# Mutations in a nanobody modelled against PhoU

The starting design was a nanobody (VHH) placed against a mostly helical surface of the bacterial phosphate-specific transport system accessory protein PhoU. All structures were computed, and the binding outcomes were scored from them rather than measured. Numbering is sequential along each chain and follows no antibody scheme.

Target: MLTEKMAELKHRLIEYATLVEGMINKSIKGLLEKDENLLEDVIEREEPKANNYDREIDETCTALIAQFEPMAKDLRTVVTILKMNKDLERMADHAVNISESSLFLIARPLVKPLDDVRSMAKTASMMLKDSIDAFVHENVALARDVCNRDDFVDTVGEKILDDMAGFIREKRDGVRRSLHVMRIAHNLERVADISTNICEEVIYIVEGKDIKHHKDEEREAEHGPAI

Starting nanobody: QVQLVESGGGLVQSGDSLRLSCTASGRIFGAELMGWYRQAPGKRRELVADIYEDDATDYADSVKGRFTISRDNTKDTVYLQMNSLKPEDTAVYYCNAITMRSMGDYWGKGTQVTVSS

Here is the predicted structure of the unmutated complex.
């Protein structure tokens, strides 16, 4: 009974992860291809679906803990699913934020070519995909590789923020557009950070060790619940 | 956590003045840009006025000389003084704030302004 319910719950979690990965990919594709329909789909259709997954998984986990009082390994599995569920909800929020800022930007001339945003988004999207794969297959080698890619995203993100801040300082004409580019970069950096959190949990579960070199603990405290 | 609440809309006659207020519920620290947008029936939402962190302002051509944006940082409130109102100014007016620290993009629910002939 408990084993069957945990298997069903893990399957629901993977469905949620697939939806969220799609949302991130659409938010990026919509920006780069100026596709308003993809961006609106993330905001209007896919976000409500994500909210439903988040609620259902959270309620099921809570009910399982209350009903079965699982011990040791089983409790850790349910807690891991709860952590992953919260990470996916944050990813979905970031996809919506990227889509909103992209809708603003695609209707207007670019302040600067999006080469750095494209590079950052490619890496963040691949980190997300690989973090889900590492979780599903308990692949520690892949999880470690994902964690190593975070420094590139942080570096490119900082460059984008510096470039846009410099542009705002020099000219008023593109301030709103520059702020939206900065917002996209910030949310992409958050996607990468969450991907490393997922991978750290994979490593912890498989090897029984915490990853101490992750930088996003300070950022998570600053981020707080948005909305 | 953060919500923008507009007030001051209503029905007025051409030539009248109206003052809109936008107050943040919960503080918006680090708002680099606050502004007002409007959306008339059947039209796209358009920028009306911006106010920057250094109190510089910018206005849509259609409202220059008639509208004034200002703020009171002690109350976390942004104002839009609308003078010499025209029927063309009829729209739902929305407050917007963008913050760099949290990278937030915040919108109010809007307040209706209707200007009759």
């Amino acid at each position: 009974m408990l084993t069957e319910k945990m298997a069903e719950l893990k399957h629901r979690l993977i469905e949620y992860a697939t939806l969220v990965e799609g949302m991130i990919n659409k938010s990026i594709k919509g920006l780069l291809e100026k596709d308003e329909n993809l961006l609106e789909d993330v905001i209007e259709r896919e976000e409500p679906k994500a909210n439903n997954y988040d609620r259902e998984i959270d309620e099921t986990c809570t009910a399982l803990i209350a009903q079965f009082e699982p011990m040791a390994k089983d409790l850790r599995t349910v807690v891991t699913i709860l952590k992953m569920n919260k990470d996916l909800e944050r990813m979905a929020d970031h996809a919506v934020n990227i889509s909103e800022s992209s809708l603003f930007l695609i209707a207007r001339p670019l302040v600067k070519p999006l080469d750095d945003v494209r590079s950052m988004a490619k890496t963040a999207s691949m980190m997300l995909k690989d973090s889900i794969d590492a979780f599903v297959h308990e692949n520690v080698a892949l999880a470690r590789d994902v964690c190593n890619r975070d420094d590139f995203v942080d570096t490119v993100g900082e460059k984008i923020l510096d470039d846009m801040a410099g542009f705002i300082r020099e000219k008023r004409d593109g301030v709103r557009r520059s702020l939206h580019v900065m917002r996209i970069a910030h949310n992409l950096e958050r996607v990468a950070d969450i991907s490393t959190n997922i991978c750290e949990e994979v490593i912890y579960i498989v090897e029984g060790k915490d990853i101490k070199h992750h930088k996003d603990e300070e950022r998570e405290a600053e981020h707080g619940p948005a909305i | 956590q953060v919500q923008l609440v507009e007030s001051g809309g209503g029905l007025v006659q051409s030539g009248d003045s109206l003052r809109l207020s936008c107050t943040a519920s919960g503080r918006i620290f680090g708002a680099e840009l606050m502004g007002w947008y409007r959306q008339a029936p059947g039209k796209r939402r358009e920028l009306v006025a911006d106010i920057y962190e250094d109190d510089a302002t910018d206005y849509a051509d259609s409202v220059k000389g008639r509208f004034t944006i200002s703020r009171d940082n002690t109350k976390d409130t942004v104002y839009l003084q609308m003078n010499s109102l025209k029927p063309e100014d009829t729209a739902v007016y929305y407050c917007n704030a963008i913050t760099m620290r949290s990278m937030g993009d915040y919108w109010g629910k809007g307040t209706q302004v209707t200007v009759s002939s």

The binder surrounded target R176 with L33, Y37, L47, D50 and N96, of which D50 formed a salt bridge and Y37 and N96 made hydrogen bonds. In CDR2, Y52 lay against target R172 and V175, and D54 paired with target R172. CDR3 covered target L179, M182, R183 and H186. Each step mutated the incumbent, the best binder so far, and was compared with it.

Step 1. Changing I to W at position 98 was predicted to impair binding. This CDR3 isoleucine had rested on target L179, and the variant could not be placed with confidence. The indole may have been too bulky for that spot. The starting design was kept.

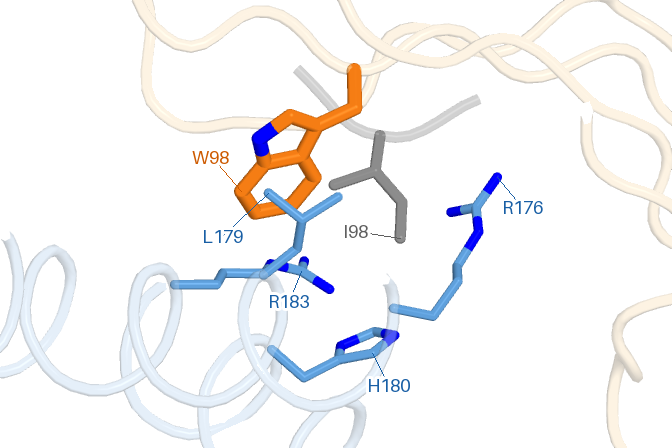
I to W at position 98 near target R176, L179, H180 and R183, with the old side chain gray, the new one orange and target residues blue. The close-ups each come from a single predicted structure, whose polar contacts are dashed; the description keeps to bonds found in a majority of the models.

Step 2. Three mutations, L to W at position 33, N to Q at 96 and D to Y at 105, were together expected to reduce affinity. The original residues had touched target R176, L179 and R183. Every replacement was larger, so crowding was plausible, but no reliable pose emerged to show it. None was retained.

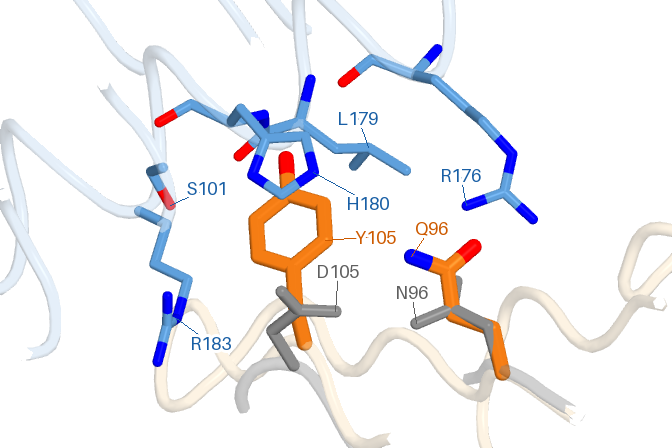
D to Y at position 105 and N to Q at 96, overlaid on the earlier pose near target R176, H180 and R183.

Step 3. With M to L at position 103, the nanobody was less likely to bind, by the model. The CDR3 methionine had lain across target M182, R183 and H186, with a backbone hydrogen bond to R183. Leucine is similarly hydrophobic but shorter and branched; its placement was too uncertain to explain the result. The incumbent stood.

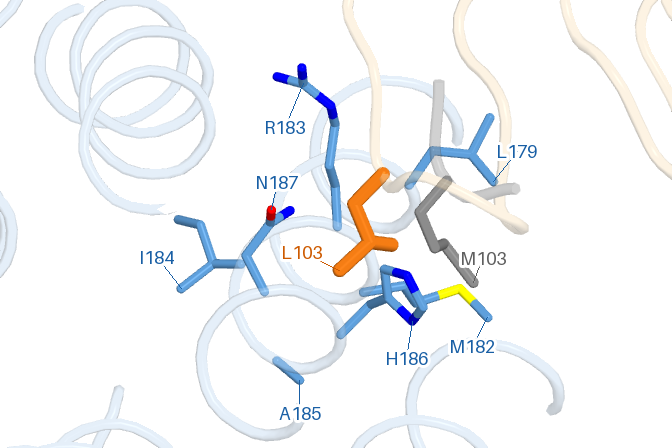
M to L at position 103, overlaid on the earlier pose near target M182, R183 and H186.

Step 4. Combining D to E at position 55, M to L at 103 and D to N at 105 was predicted to improve binding. Binder L103 contacted target M182 and H186 and kept the backbone bond to R183. Binder N105 lay against target R183 as the aspartate had, while position 55 remained off the interface. Since leucine alone had fared worse, the gain presumably depended on one or both accompanying mutations, though the contacts did not show how. All three were carried forward.

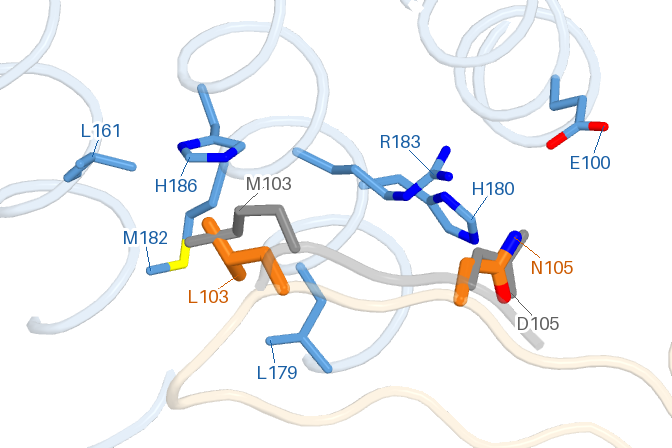
M to L at position 103 and D to N at 105, near target M182, R183 and H186.

Step 5. Substituting A to R at position 56 was expected to enhance affinity greatly. The CDR2 alanine had made no lasting contact, whereas arginine hydrogen-bonded to the backbone of target I168 and R172 and lay against K171 and V175. Binder Y52 also gained contact with target I168. A long side chain ending in hydrogen-bond donors probably suited the backbone carbonyls where this target helix gives way to a loop. The variant became the incumbent.

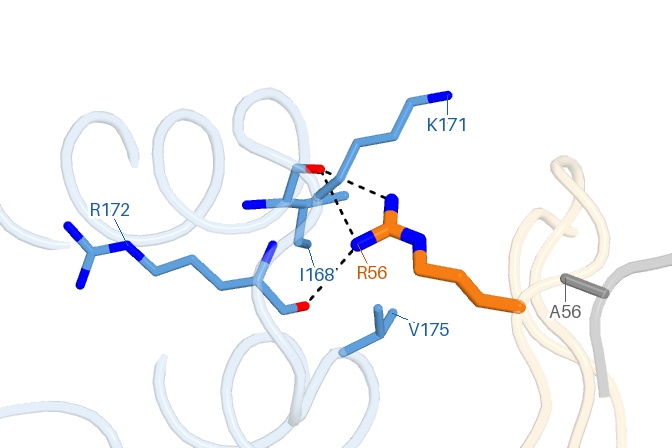
A to R at position 56, beside target I168, K171, R172 and V175.

Step 6. The set of M to L at position 34, Y to L at 52 and T to I at 57 was predicted to be strongly deleterious. Binder L52 touched target V175 and R176 but no longer I168, and positions 34 and 57 had little contact either way. Binder Y37 lost its hold on target R176, and L47 its contact with target F104. New contacts elsewhere, including a hydrogen bond from binder N105 to target E100, apparently did not compensate. The set was dropped.

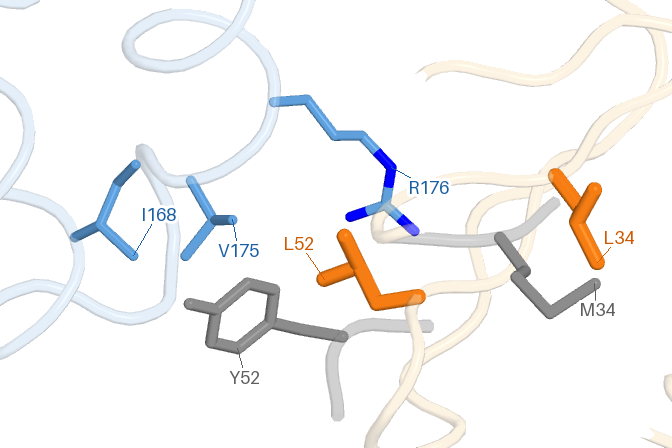
Y to L at position 52 and M to L at 34, with target I168, V175 and R176.

Step 7. On its own, N to Q at position 96 was predicted to impair binding severely. Glutamine still hydrogen-bonded to target R176, but binder I98 lost contact with target H180. The extra methylene may have displaced CDR3, although so small a contact change hardly explained the size of the effect. Asparagine stayed.

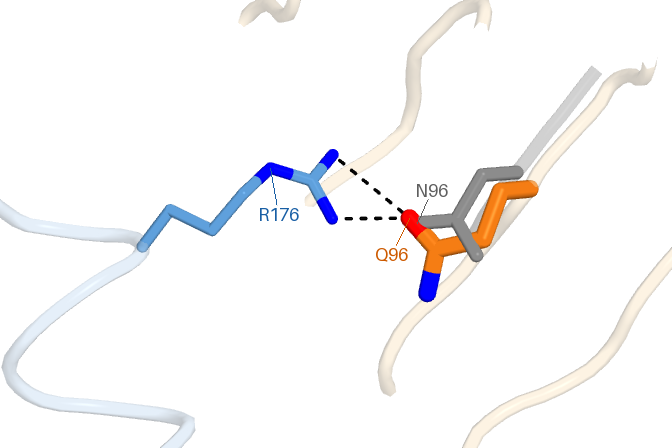
N to Q at position 96, beside target R176.

Step 8. A variant with D to E at position 50, R to K at 56 and I to E at 98 was far less likely to bind, by the model. It had no dependable pose. The mutations lengthened the salt-bridge partner of target R176, removed the guanidinium that bonded to the target backbone, and put a charge beside hydrophobic target L179. Any could have been responsible, and none was kept.

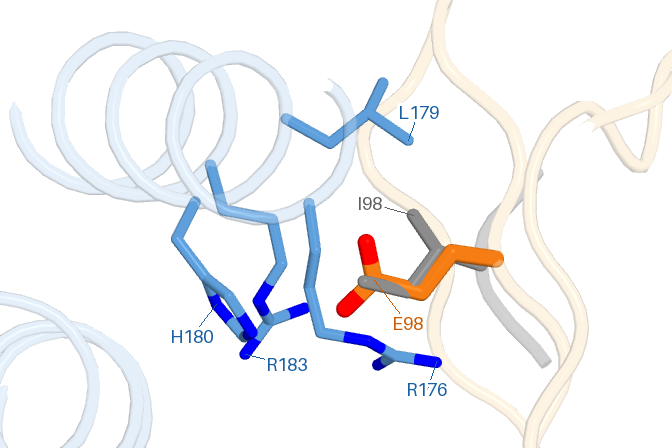
I to E at position 98, overlaid on the earlier pose near target L179 and H180.

Step 9. Mutating Y to F at position 52, D to A at 54 and L to I at 103 was expected to reduce affinity sharply. Binder F52 preserved the contacts with target I168 and V175, and I103 added target L161 to those of leucine. Position 54 lost a marginal contact with target K171, and binder R56 moved off target V175. These modest differences did not account for the outcome. The incumbent was unchanged.

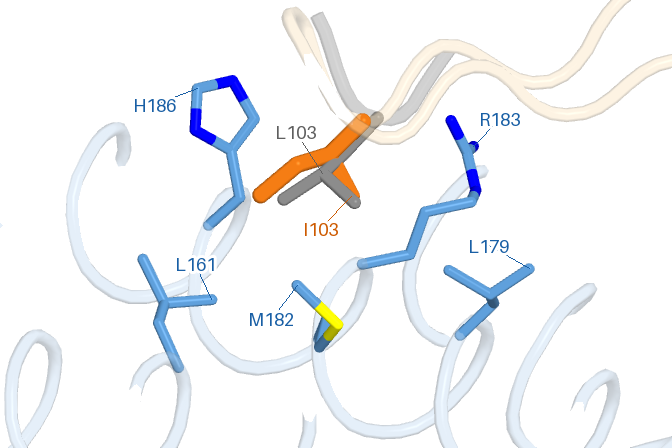
L to I at position 103, among target L161, M182, R183 and H186.

Step 10. Together, G to S at position 35, I to V at 98 and N to L at 105 were predicted to be highly deleterious. The model found no convincing arrangement. Serine added bulk where glycine had grazed target R176, valine offered less surface to target L179 and H180, and leucine removed a polar group beside target R183. Their effects could not be separated, and all were discarded.

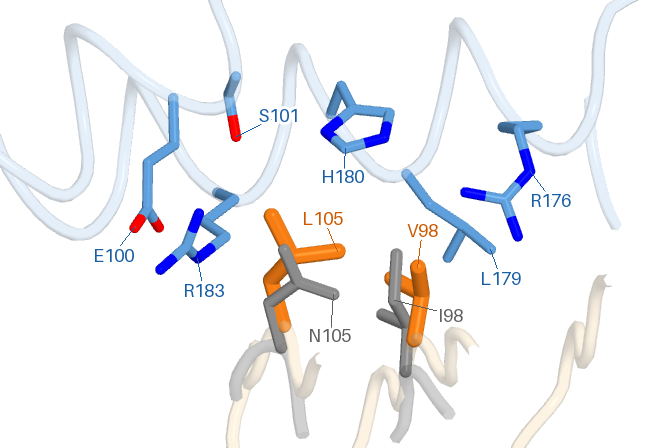
N to L at position 105 and I to V at 98, near target L179, H180 and R183.

Step 11. Introducing A to N at position 31, D to A at 54 and M to V at 100 was predicted to be beneficial. Neither N31 nor A54 held a target contact, and V100 only brushed target L179, on which methionine had rested. Binder L33 gained contact with target V175 as R56 lost it. A subtle repacking was possible, but no single mutation could be credited. This variant became the incumbent.

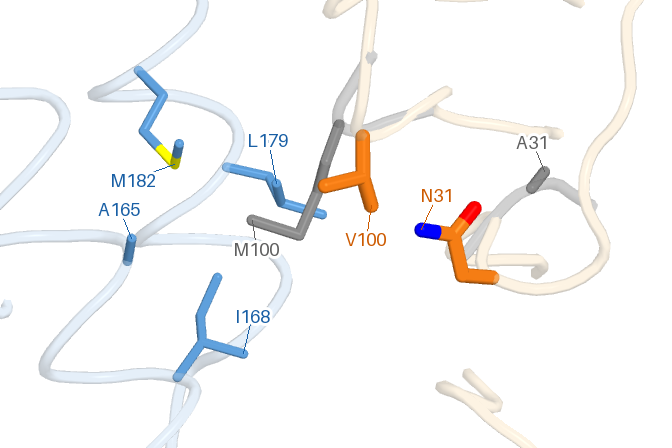
M to V at position 100 and A to N at 31, with target I168, L179 and M182.

Step 12. Affinity was expected to fall steeply with D to H at position 50, Y to A at 52 and L to P at 103. No trustworthy pose was obtained. Histidine removed the negative charge facing target R176, alanine removed the ring covering target I168 and V175, and proline constrained a backbone that had bonded to target R183. Each was a plausible cause, and the incumbent remained.

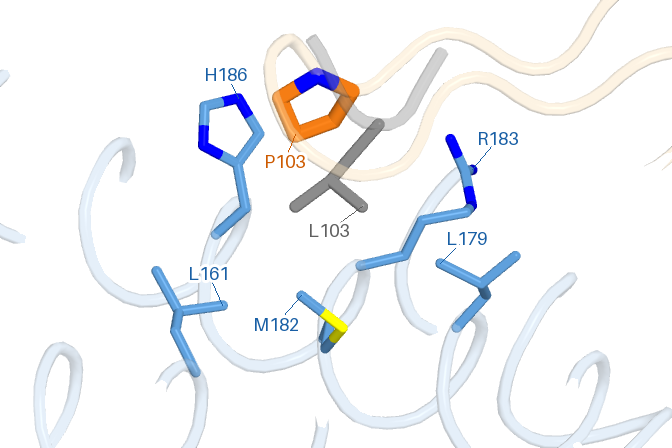
L to P at position 103, overlaid on the earlier pose near target M182, R183 and H186.

Step 13. The combination of R to Q at position 56, N to W at 96 and L to A at 103 was predicted to impair binding greatly. The binder shifted. Its Q56 made a backbone hydrogen bond with target R176 in place of the bonds to I168 and R172, W96 lay on target H180, and A103 moved toward target N187. Binder Y37 and position 96 both lost their hydrogen bonds to target R176, suggesting that the central anchor had loosened. The variant was set aside.

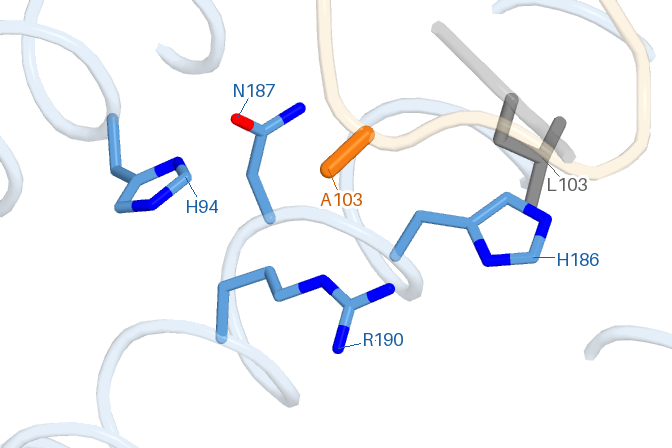
L to A at position 103 near target H186 and N187, with the old binder overlaid on the new pose.

Step 14. By the model, D to E at position 50, I to N at 98 and L to D at 103 made binding much less likely. The pose was again uncertain. Besides lengthening the partner of target R176, the set put polar groups where hydrophobic side chains had covered target L179 and M182, which was probably unfavorable. It was not adopted.

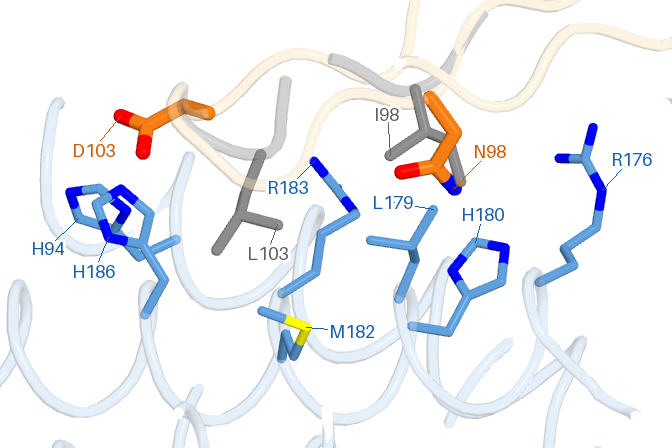
L to D at position 103 and I to N at 98, overlaid on the earlier pose near target L179, M182 and H186.

Step 15. Replacing R with N at position 56 was expected to reduce affinity markedly. Asparagine only skimmed target R172 and V175, without the backbone bonds to I168 and R172, and binder L33 lost contact with target V175. Although it can donate hydrogen bonds, asparagine seemed too short to reach, as the original alanine had been. Arginine was retained.

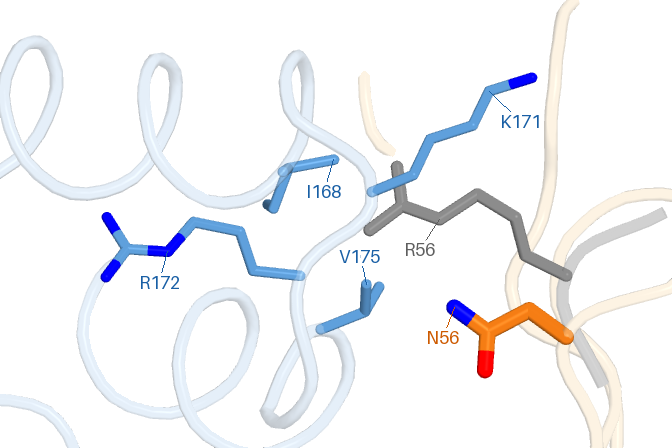
R to N at position 56, beside target I168, K171, R172 and V175.

Step 16. A large loss of binding was predicted for G to K at position 35, Y to L at 52 and R to S at 56. The complex could not be modelled confidently. Lysine brought bulk and like charge near target R176, while the smaller CDR2 residues presumably had less reach toward target I168. The incumbent was kept.

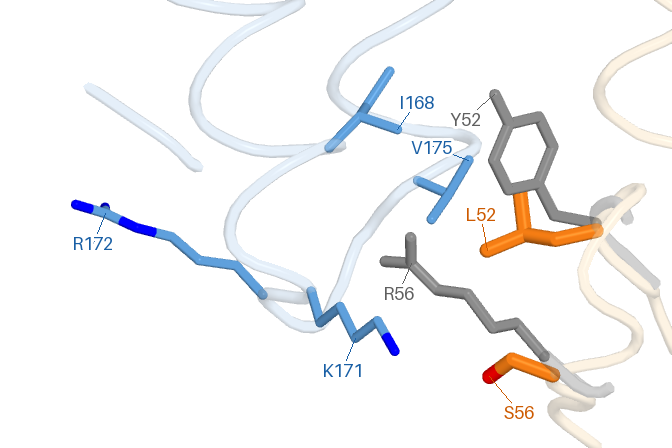
R to S at position 56 and Y to L at 52, overlaid on the earlier pose near target I168, R172 and V175.

Step 17. The mutation Y to P at position 52 was predicted to be very deleterious. Proline made no stable contact where tyrosine had covered target I168 and V175, and binder R56 lost its bond to the target I168 backbone. Contacts gained by binder R44, I98 and V100 apparently did not make up for this. Tyrosine, which stayed, may both cover the target and help position R56.

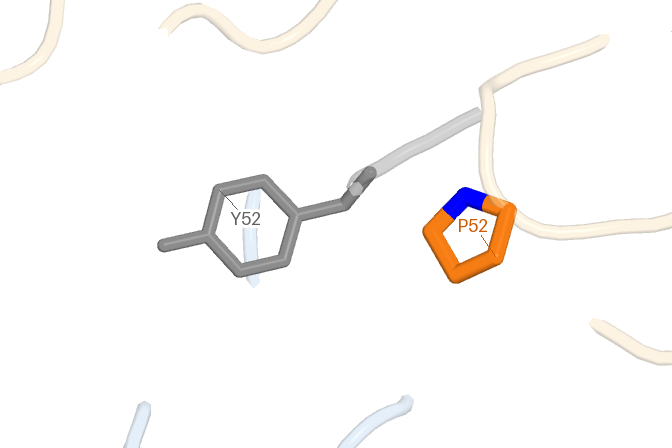
Y to P at position 52, with the old binder overlaid on the new pose and no target residue close enough to draw.

The best design overall came from step 11 and carried the mutations of steps 4, 5 and 11. Its interface was modelled confidently, and it was predicted to bind far better than the starting design.

Final nanobody: QVQLVESGGGLVQSGDSLRLSCTASGRIFGNELMGWYRQAPGKRRELVADIYEAERTDYADSVKGRFTISRDNTKDTVYLQMNSLKPEDTAVYYCNAITVRSLGNYWGKGTQVTVSS

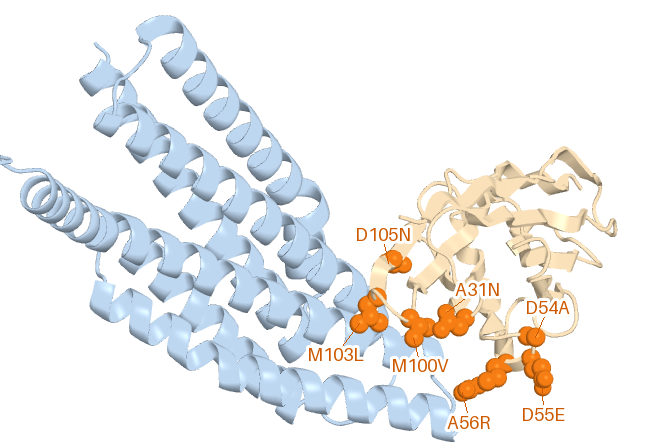
The final complex, with the target pale blue, the binder pale orange and side chains that differ from the start as orange spheres.

The predictions favored a binder that enclosed target R176 with an acid at position 50, hydrogen-bonding Y37 and N96, and hydrophobic L33 and L47. In CDR2, they favored tyrosine at 52 over target I168 and V175, and arginine at 56 to reach the target backbone at I168 and R172, the clearest gain from a single mutation. In CDR3, they favored medium-sized hydrophobic residues: I98 on target L179 and H180, and L103 on target M182, R183 and H186, though leucine was preferred only alongside E55 and N105. Framework R44 also formed salt bridges with target E36 and E40, but was never varied.

The single mutations argued against tryptophan at 98, glutamine at 96, a short side chain at 56 and proline at 52. Replacing D50, enlarging G35 and placing polar groups at 98 or 103 were also disfavored, although those mutations were only tested in combinations.